Q: The target is a DUF1330 domain-containing protein from Pseudomonadota: MKGYLVLDFSITDFNVFKEYIEKIPQFIHQHGGKYIVQGVVPETMEGDWSPERLVILEFPSPEKAKAFLKDPDAQPLFAIRHDSTKSQLILLKDATRALQYYRDQPVT

The starting antibody Fv, numbered sequentially along each chain, is: VH: QVQLVQSGAEVKKPGASVKVSCKAFGYTFTSHVMHWVRQAPGQGLEWVGWIYPKMGVTNYAQKFQGRVTMTRDTSISTAYMELSRLRSDDTAVYYCARKPFMTFGLDIWGQGTMVTVSS VL: DIQMTQSPSSVSASVGDRVTIACRASESISSKLNWYQQRPGKAPQLLIYAASKLQSGVPSRFSGSGSGTDFTLTINSLQPEDFATYYCQQEYSFPFTFGGGTKLEIK

Computed backbone of the complex, before any changes:
């Protein structure tokens, strides 16, 4: 079951943020993660949600995603991101099983 | 060639503050995290916290929160740890130690600074 | 906080002996355990990292093993310079925590 981290962020200090962006990929890869969406500016199709930038990371499991977030060696970089962005971060379990269940339900 | 050189021993009274320095040689000071660890006489090791010198971001053990301040001066490759409102159980050798990104362990340690708190 | 328990607290052994030191974590730390050697009056030195990997310059008579909660440091063919106190330390989460130490005395 894959784990996904979704980061919605806006940069408040680019020079500080640059340190995070340059170094964090090594830690993502060390925990088996990869970028699915790498800081793109999304287009709003419905509603009022208008993120400035969005990152989606895929990990081999939710446990690997959590291990990445708890990595002591990455904590200074997370502190840098917190100081240089307004950001929100959530973890999703592999939703394909849940979506598969709803997709297989009879449409009435 | 890589080394950390700390300031000399300090004797302080209870209620005072102490500021220990740690100067880095032989590596890029801003590229690695600096940790502080203390050791009371005849006792084991206790983690105090870290500073990332490039950005000055810090993290402290809860026990020291509110009494410890870690700073740095990147122009002279020097980290500092200041401990305030000293009490006798703060008597210890205080070590700085380097933590490289992407590897495990505190790989280079300063020689230690003895801080004695007595009336 | 993750508690690290070392045993024994001290051990006496002869040159050439095999010595084993145990370290137990209060919860799983994967393989994120380090061992330090501290000679009297000196700063600690990194000996083994990631449970089993030797730091550069460390003699091959030192080895580490374990994963999860139970870890060991083994010294094969003990030498006079191995007189020291040994500490384990977990690097799984902050705060970093150390074992209480094992003092190795050479007969």
């Amino acid at each position: 079951m894959k784990g996904y981290l979704v980061l919605d962020f806006s940069i408040t200090d680019f020079n500080v943020f640059k340190e995070y962006i340059e170094k964090i990929p090594q830690f993502i890869h060390q925990h088996g993660g990869k970028y699915i969406v790498q800081g793109v500016v999304p287009e709003t199709m419905e509603g009022d949600w208008s993120p400035e930038r969005l990152v989606i990371l895929e990990f081999p499991s939710p446990e690997k995603a959590k291990a990445f977030l708890k990595d002591p060696d990455a904590q200074p970089l997370f502190a840098i991101r917190h100081d240089s962005t307004k950001s929100q971060l959530i973890l999703l379990k592999d939703a394909t099983r849940a979506l598969q269940y709803y997709r297989d339900q009879p449409v009435t | 060639q890589v080394q950390l050189v700390q300031s000399g021993a300090e004797v302080k009274k209870p209620g005072a503050s102490v500021k220990v320095s740690c100067k880095a040689f032989g590596y890029t000071f801003t590229s690695h995290v600096m940790h502080w660890v203390r050791q009371a006489p005849g006792q084991g090791l206790e983690w105090v916290g870290w500073i990332y010198p490039k950005m000055g971001v810090t993290n402290y053990a809860q026990k020291f929160q509110g009494r410890v301040t870690m700073t740095r001066d990147t122009s002279i490759s020097t980290a500092y740890m200041e401990l305030s409102r000293l009490r006798s159980d703060d008597t210890a050798v205080y070590y700085c130690a380097r933590k490289p990104f992407m590897t495990f362990g505190l790989d280079i340690w300063g020689q230690g600074t003895m801080v004695t708190v007595s009336s | 906080d993750i508690q690290m328990t070392q045993s024994p607290s001290s051990v006496s052994a002869s040159v050439g002996d095999r010595v084993t030191i145990a370290c137990r974590a209060s919860e799983s730390i994967s393989s994120k355990l380090n061992w330090y050697q501290q000679r009297p009056g000196k700063a600690p030195q990194l000996l083994i990292y990631a449970a089993s990997k030797l730091q550069s310059g460390v003699p091959s008579r030192f080895s580490g093993s374990g994963s999860g909660t139970d870890f060991t440091l083994t010294i094969n063919s003990l030498q006079p310079e191995d007189f020291a106190t040994y500490y384990c330390q977990q690097e799984y989460s902050f705060p970093f925590t150390f074992g209480g130490g094992t003092k190795l005395e050479i007969k």

A: All structures and binding outcomes here are computed predictions, not measurements.

Q: Heavy-chain Val33 rests on target Pro76, and heavy-chain Phe101 on target Pro76 and Leu77. Should V33K with F101L go into affinity maturation?

A: No; predicted binding is far weaker. No reliable binding arrangement emerges, so neither substitution can be singled out. The starting design remains the current lead.

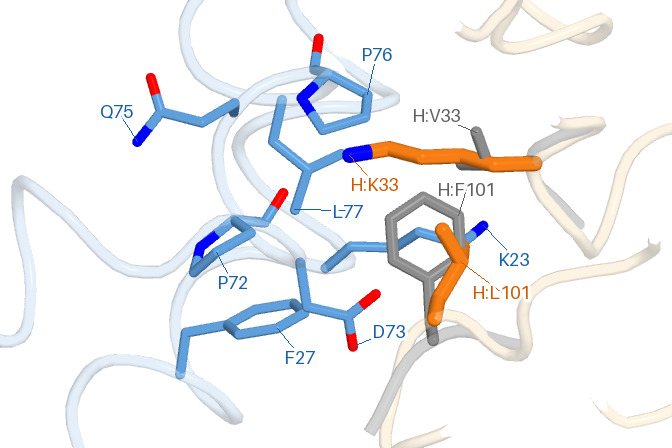
Heavy-chain V33K and F101L on the earlier pose, with old side chains gray, new ones orange, and target residues, including Pro76 and Leu77, blue. Only one of the repeated predictions is pictured each time, with dashes for its possible hydrogen bonds; the text follows the consensus of the predictions, so the two can differ.

Q: Light-chain Phe94 lies against target Pro72 and Gln75. Is binding tighter, looser or the same with F94L?

A: Tighter, by prediction, and this variant becomes the current lead. Leucine keeps both contacts, suggesting that a branched hydrophobic side chain fits here better than a ring.

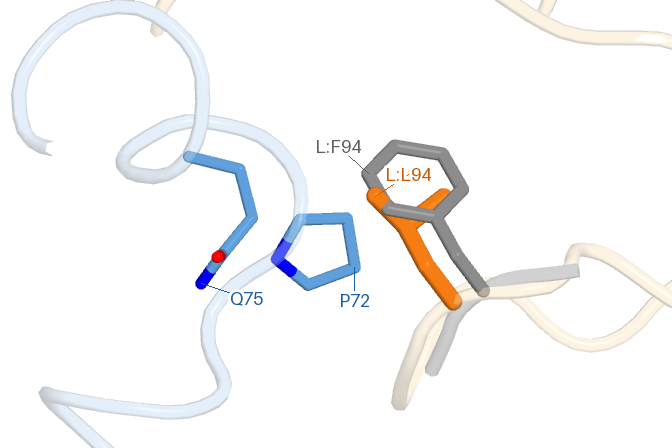
Light-chain F94L beside target Pro72 and Gln75.

Q: Heavy-chain Met55 contacts target Val16, Glu19 and Ile80, while heavy-chain Thr103 grazes target Asp73. What happens to affinity with M55A and T103I?

A: Predicted affinity rises, and both join the current lead. Ala55 keeps only Ile80, Ile103 still grazes Asp73, and heavy-chain Phe101 now packs against that aspartate too. Either substitution could be responsible.

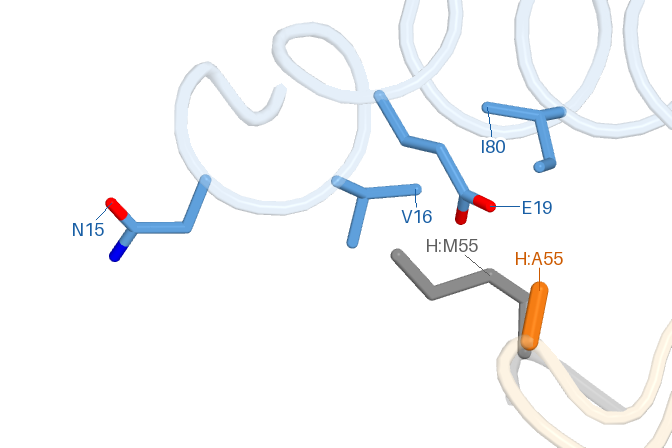
Heavy-chain M55A with target Val16, Glu19 and Ile80.

Q: Heavy-chain Met102 lies along target Gln26, Phe27 and Gln30, with a backbone hydrogen bond to target Asp73. How is binding affected by M102K?

A: Negatively, in the prediction. Lysine keeps the backbone bond and Gln26 but loses Phe27 and Gln30. Its charged tip probably suits this partly aromatic surface less well than methionine does.

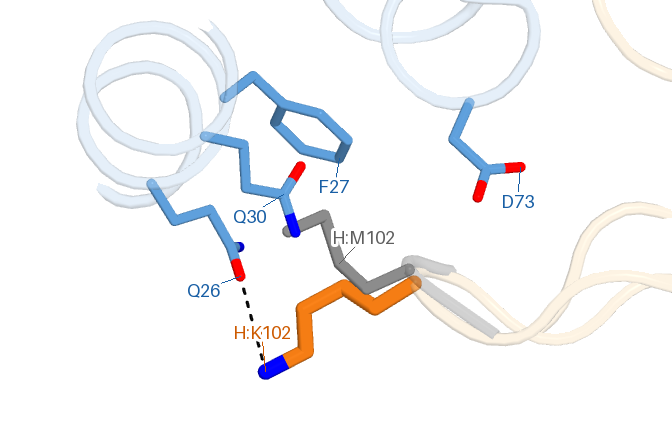
Heavy-chain M102K with target Gln26, Phe27, Gln30 and Asp73.

Q: Light-chain Ser30 has no stable contact with the target. Should S30D go forward?

A: It is optional; predicted binding is about the same. Aspartate forms no lasting contact either, and the current lead keeps serine.

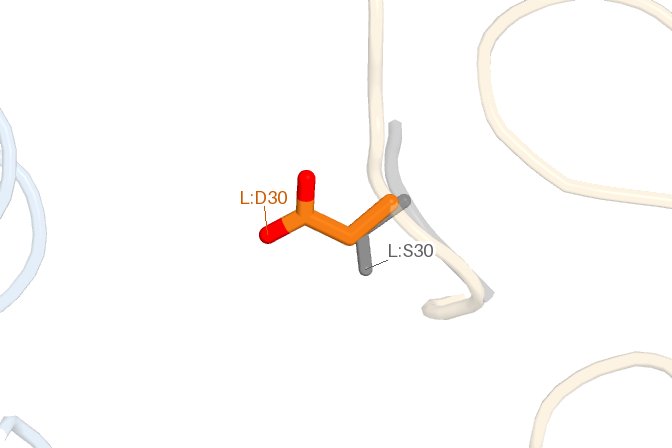
Light-chain S30D, with no target residue close enough to draw.

Q: Light-chain Glu91 sits near target Asp73, another negative charge. What is the verdict on E91T?

A: Looser predicted binding. Threonine removes the like-charge pairing but only brushes target Pro72 and Asp73. Elsewhere, despite some new packing, heavy-chain Tyr52 loses its hydrogen bond to target Lys23, and heavy-chain Ala55 leaves target Ile80. This rearrangement may outweigh any electrostatic relief.

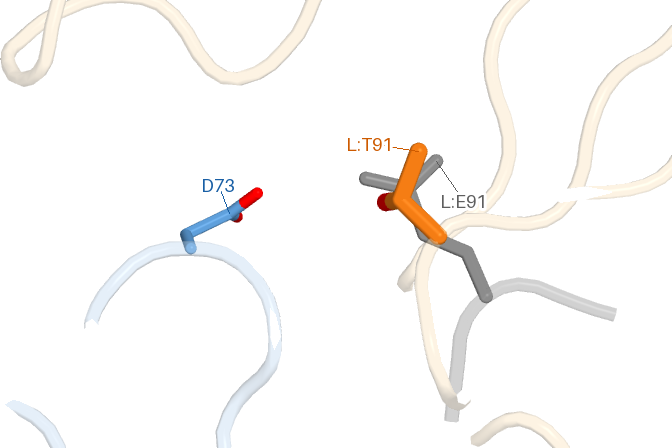
Light-chain E91T beside target Asp73.

Q: Heavy-chain Ala55 touches target Ile80, and heavy-chain Met102 covers target Gln26, Phe27 and Gln30. What do A55L and M102S do to affinity?

A: Computed affinity falls. Leu55 adds target Glu19, but Ser102 retains only the backbone bond to target Asp73, and heavy-chain Tyr52 loses its bond to target Lys23. The missing methionine packing is a plausible cause, though not isolated here.

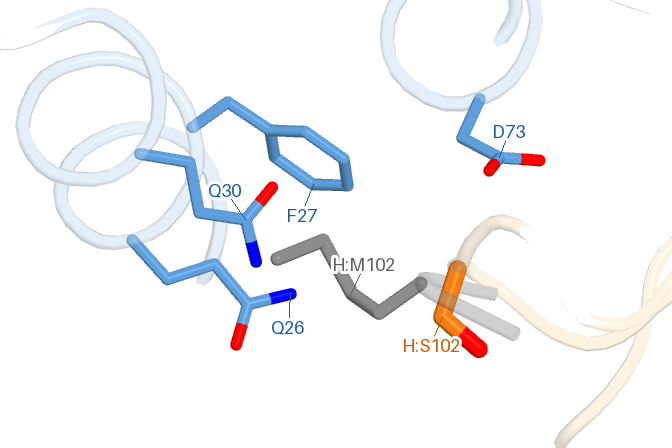
Heavy-chain M102S with target Gln26, Phe27, Gln30 and Asp73.

Q: Light-chain Phe96 rests on target Pro72. How does binding respond to F96W combined with heavy-chain M102K, replacing that same methionine?

A: Very negatively, as modelled. Lys102 loses the backbone bond and only skims target Gln26, while Trp96 hardly reaches target Pro72 and Asp73. M102K alone costs less, so the bulkier tryptophan probably adds to the disruption.

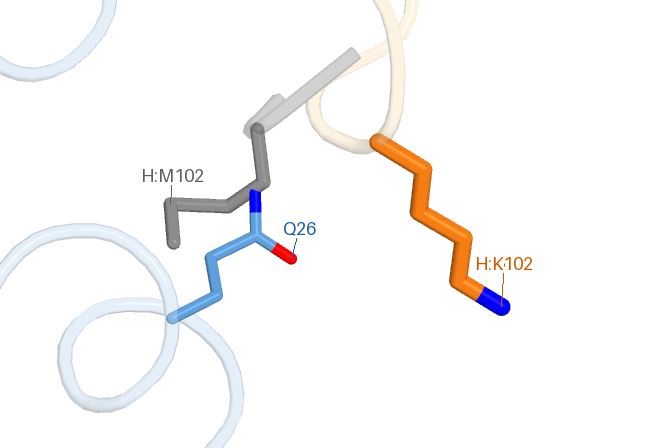
Heavy-chain M102K near target Gln26, with the old binder laid onto the new pose.

Q: Light-chain Ser52 makes no persistent target contact. Does S52N belong in the maturation round?

A: It can be left out; computed binding seems unaffected. Asparagine likewise finds no steady partner, and the current lead is unchanged.

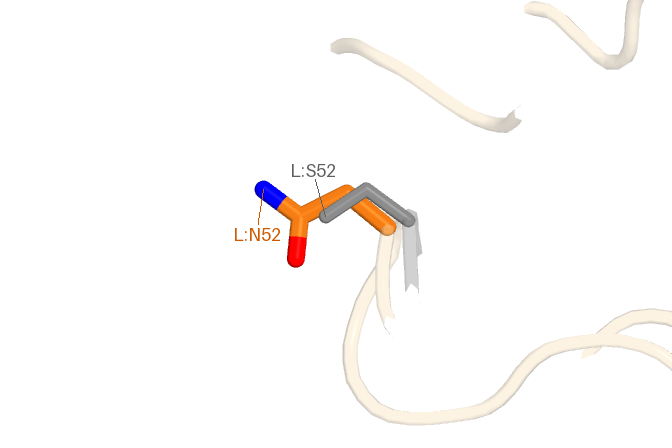
Light-chain S52N, with no target residue within drawing range.

Q: Heavy-chain Pro100 only brushes target Asp73. Tighter, looser or the same with P100Q?

A: Tighter in the prediction, so it joins the current lead. Glutamine touches Asp73 just as lightly, so the contacts don't explain the gain. Removing proline's backbone constraint might let the CDR-H3 loop settle better.

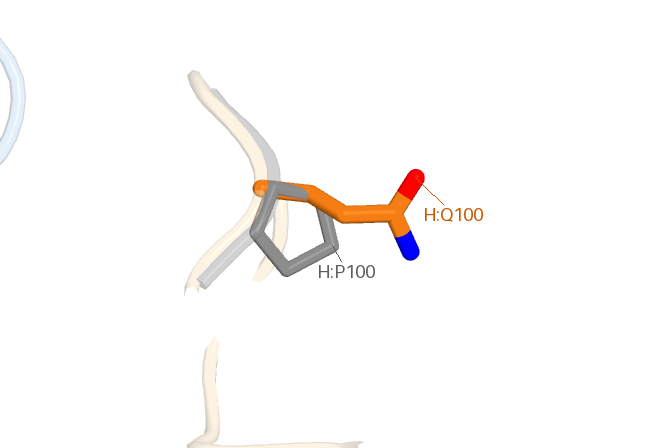
Heavy-chain P100Q, with no target residue near enough to show.

Q: Heavy-chain Ile103 grazes target Asp73, and light-chain Ser93 grazes target Lys70 and Pro72. What happens to affinity with I103P and S93D?

A: Predicted affinity falls. Both positions keep their marginal contacts, but heavy-chain Met102 loses target Gln26 and Phe27, and heavy-chain Tyr52 loses its bond to target Lys23. Proline may reshape the loop, though the aspartate could also contribute.

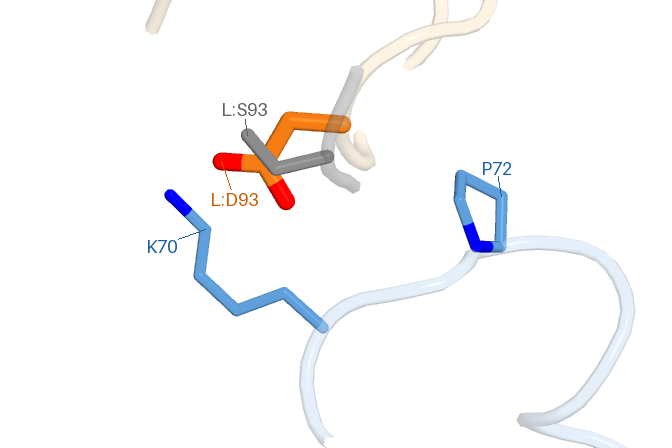
Light-chain S93D beside target Lys70 and Pro72.

Q: Heavy-chain Phe101 presses against target Asp73 and Pro76. How is binding affected by F101Y?

A: It is predicted to suffer greatly. Tyrosine hydrogen-bonds to target Gln26 but gives up both packing contacts. Accommodating the hydroxyl probably draws the ring out of its seat.

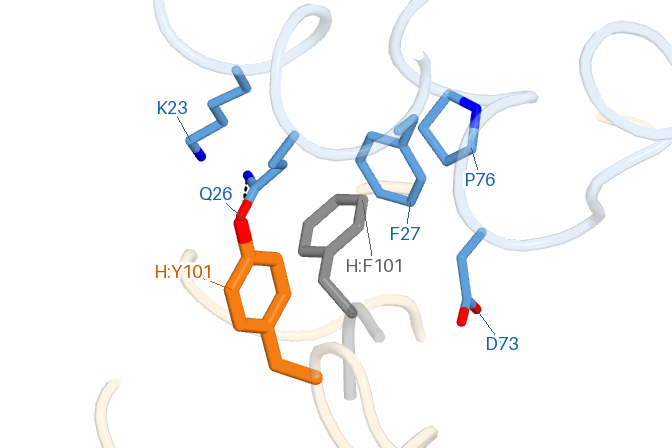
Heavy-chain F101Y with target Gln26, Asp73 and Pro76.

Q: Heavy-chain Tyr52 hydrogen-bonds to target Glu19 and Lys23 and packs against target Glu19, Pro76 and Ile80. Should Y52D go forward?

A: No; it severely undermines predicted binding, leaving no dependable pose. Aspartate probably cannot replace the ring's packing, and it may repel Glu19.

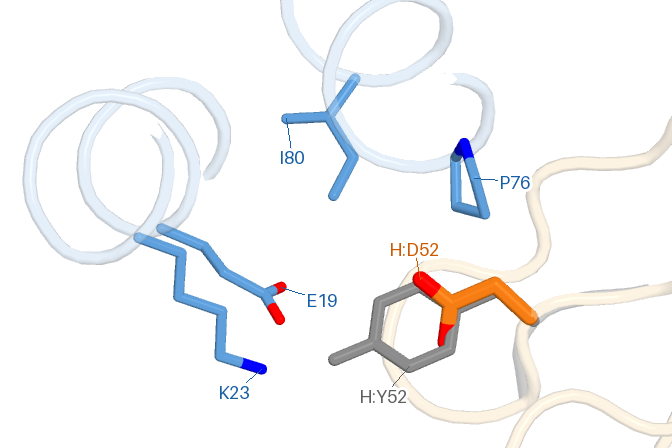
Heavy-chain Y52D on the earlier pose, with target Glu19, Lys23, Pro76 and Ile80.

Q: Heavy-chain Ile103 makes only glancing contact with target Asp73. What is the verdict on I103Y?

A: Looser, as computed. Tyrosine makes the same faint contact, which leaves the loss unexplained.

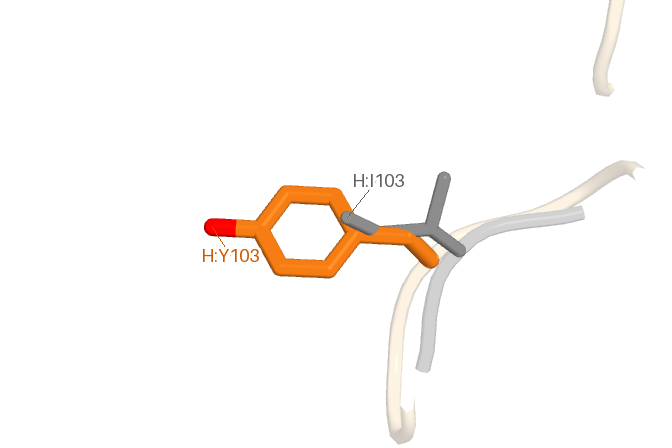
Heavy-chain I103Y, with no target residue close enough to draw.

Q: Heavy-chain Ala55 sits against target Ile80. What does A55N do to affinity?

A: Modelled affinity falls. Asparagine still reaches Ile80, but its larger, polar side chain may suit that hydrophobic neighbour less well than a methyl group.

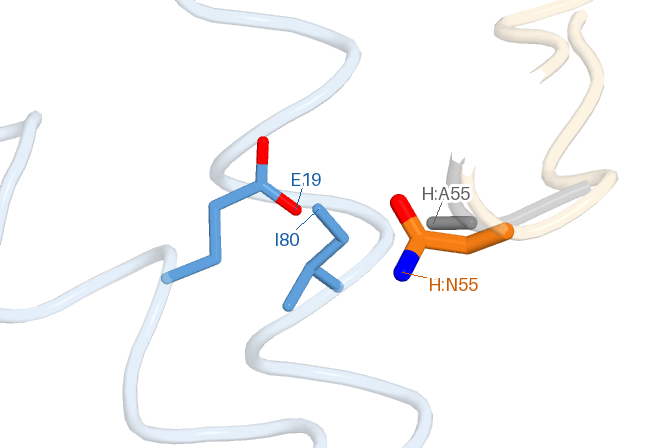
Heavy-chain A55N beside target Glu19 and Ile80.

Q: Heavy-chain Tyr52 and Ala55 both touch target Ile80, and the tyrosine also bonds to target Glu19 and Lys23. How does binding fare with Y52F and A55D?

A: Far worse, by prediction, with no trustworthy pose. Phenylalanine lacks the hydrogen-bonding hydroxyl, and aspartate would bring negative charge near Glu19. Either or both could matter.

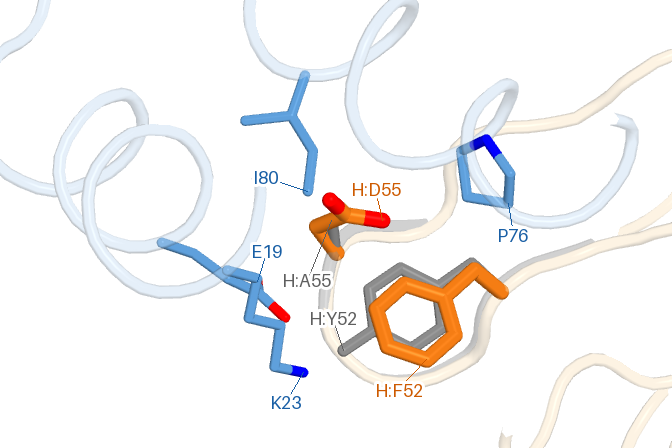
Heavy-chain Y52F and A55D on the earlier pose, with target Glu19, Lys23, Pro76 and Ile80.

Q: Light-chain Leu94 contacts target Pro72 and Gln75. Should L94S enter the maturation round?

A: No; predicted binding drops sharply, and the antibody cannot be placed with confidence. Serine is probably too small and polar to supply the packing that leucine or phenylalanine provides.

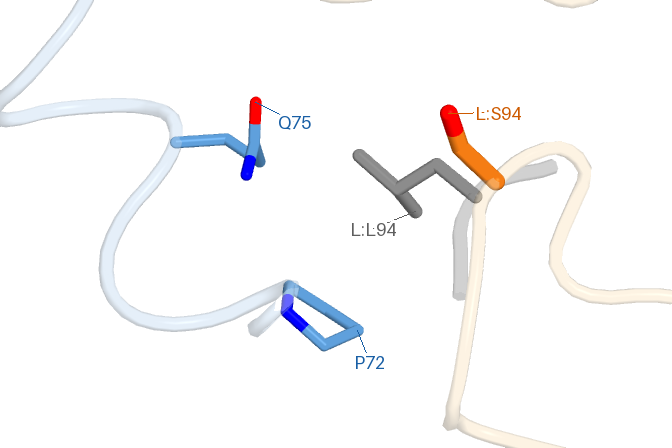
Light-chain L94S on the earlier pose, beside target Pro72 and Gln75.

Q: Heavy-chain Trp50 lies on target Gln75 and Pro76, while light-chain Tyr92 skims target Lys70 and Pro72. Tighter, looser or the same with W50M and Y92T?

A: Looser, in the prediction. Met50 keeps Pro76 but loses Gln75, and Thr92 only skims target Lys70, Asp71 and Pro72. Losing tryptophan's broad face may matter, but the two effects cannot be separated.

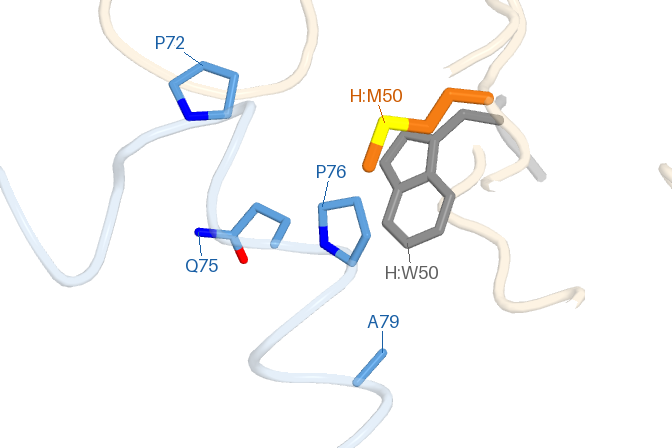
Heavy-chain W50M with target Pro72, Gln75, Pro76 and Ala79.

Q: Which design comes out best overall?

A: The one carrying light-chain F94L and heavy-chain M55A, P100Q and T103I, which is predicted to bind far better than the start, with a confidently modelled interface: VH: QVQLVQSGAEVKKPGASVKVSCKAFGYTFTSHVMHWVRQAPGQGLEWVGWIYPKAGVTNYAQKFQGRVTMTRDTSISTAYMELSRLRSDDTAVYYCARKQFMIFGLDIWGQGTMVTVSS VL: DIQMTQSPSSVSASVGDRVTIACRASESISSKLNWYQQRPGKAPQLLIYAASKLQSGVPSRFSGSGSGTDFTLTINSLQPEDFATYYCQQEYSLPFTFGGGTKLEIK

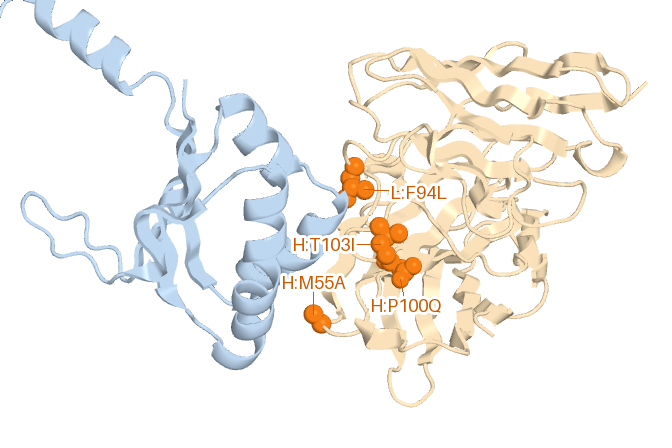
The final complex, with the target pale blue, the binder pale orange and the substituted side chains as orange spheres.

Q: What does this target want from a binder?

A: The predictions favor hydrophobic and aromatic packing along the target's helical stretch from Pro72 to Ile80. Light-chain Leu94 and Phe96 cover Pro72, while heavy-chain Trp50, Tyr52, Val57 and Phe101 surround Pro76. Also on the heavy chain, Tyr52 hydrogen-bonds to target Glu19 and Lys23, Lys99 forms a salt bridge with target Asp73, and the long, uncharged Met102 spans target Gln26, Phe27 and Gln30.

They also favor a small, nonpolar residue at heavy-chain position 55, along with heavy-chain Gln100 and Ile103, although those two scarcely meet the target. They argue against shrinking light-chain Leu94 to serine, adding a hydroxyl to heavy-chain Phe101, or putting charge at heavy-chain position 52 or 102. Light-chain Glu91 is preferred over threonine despite nearby target Asp73, so an apparent charge conflict is not reason enough to replace a residue.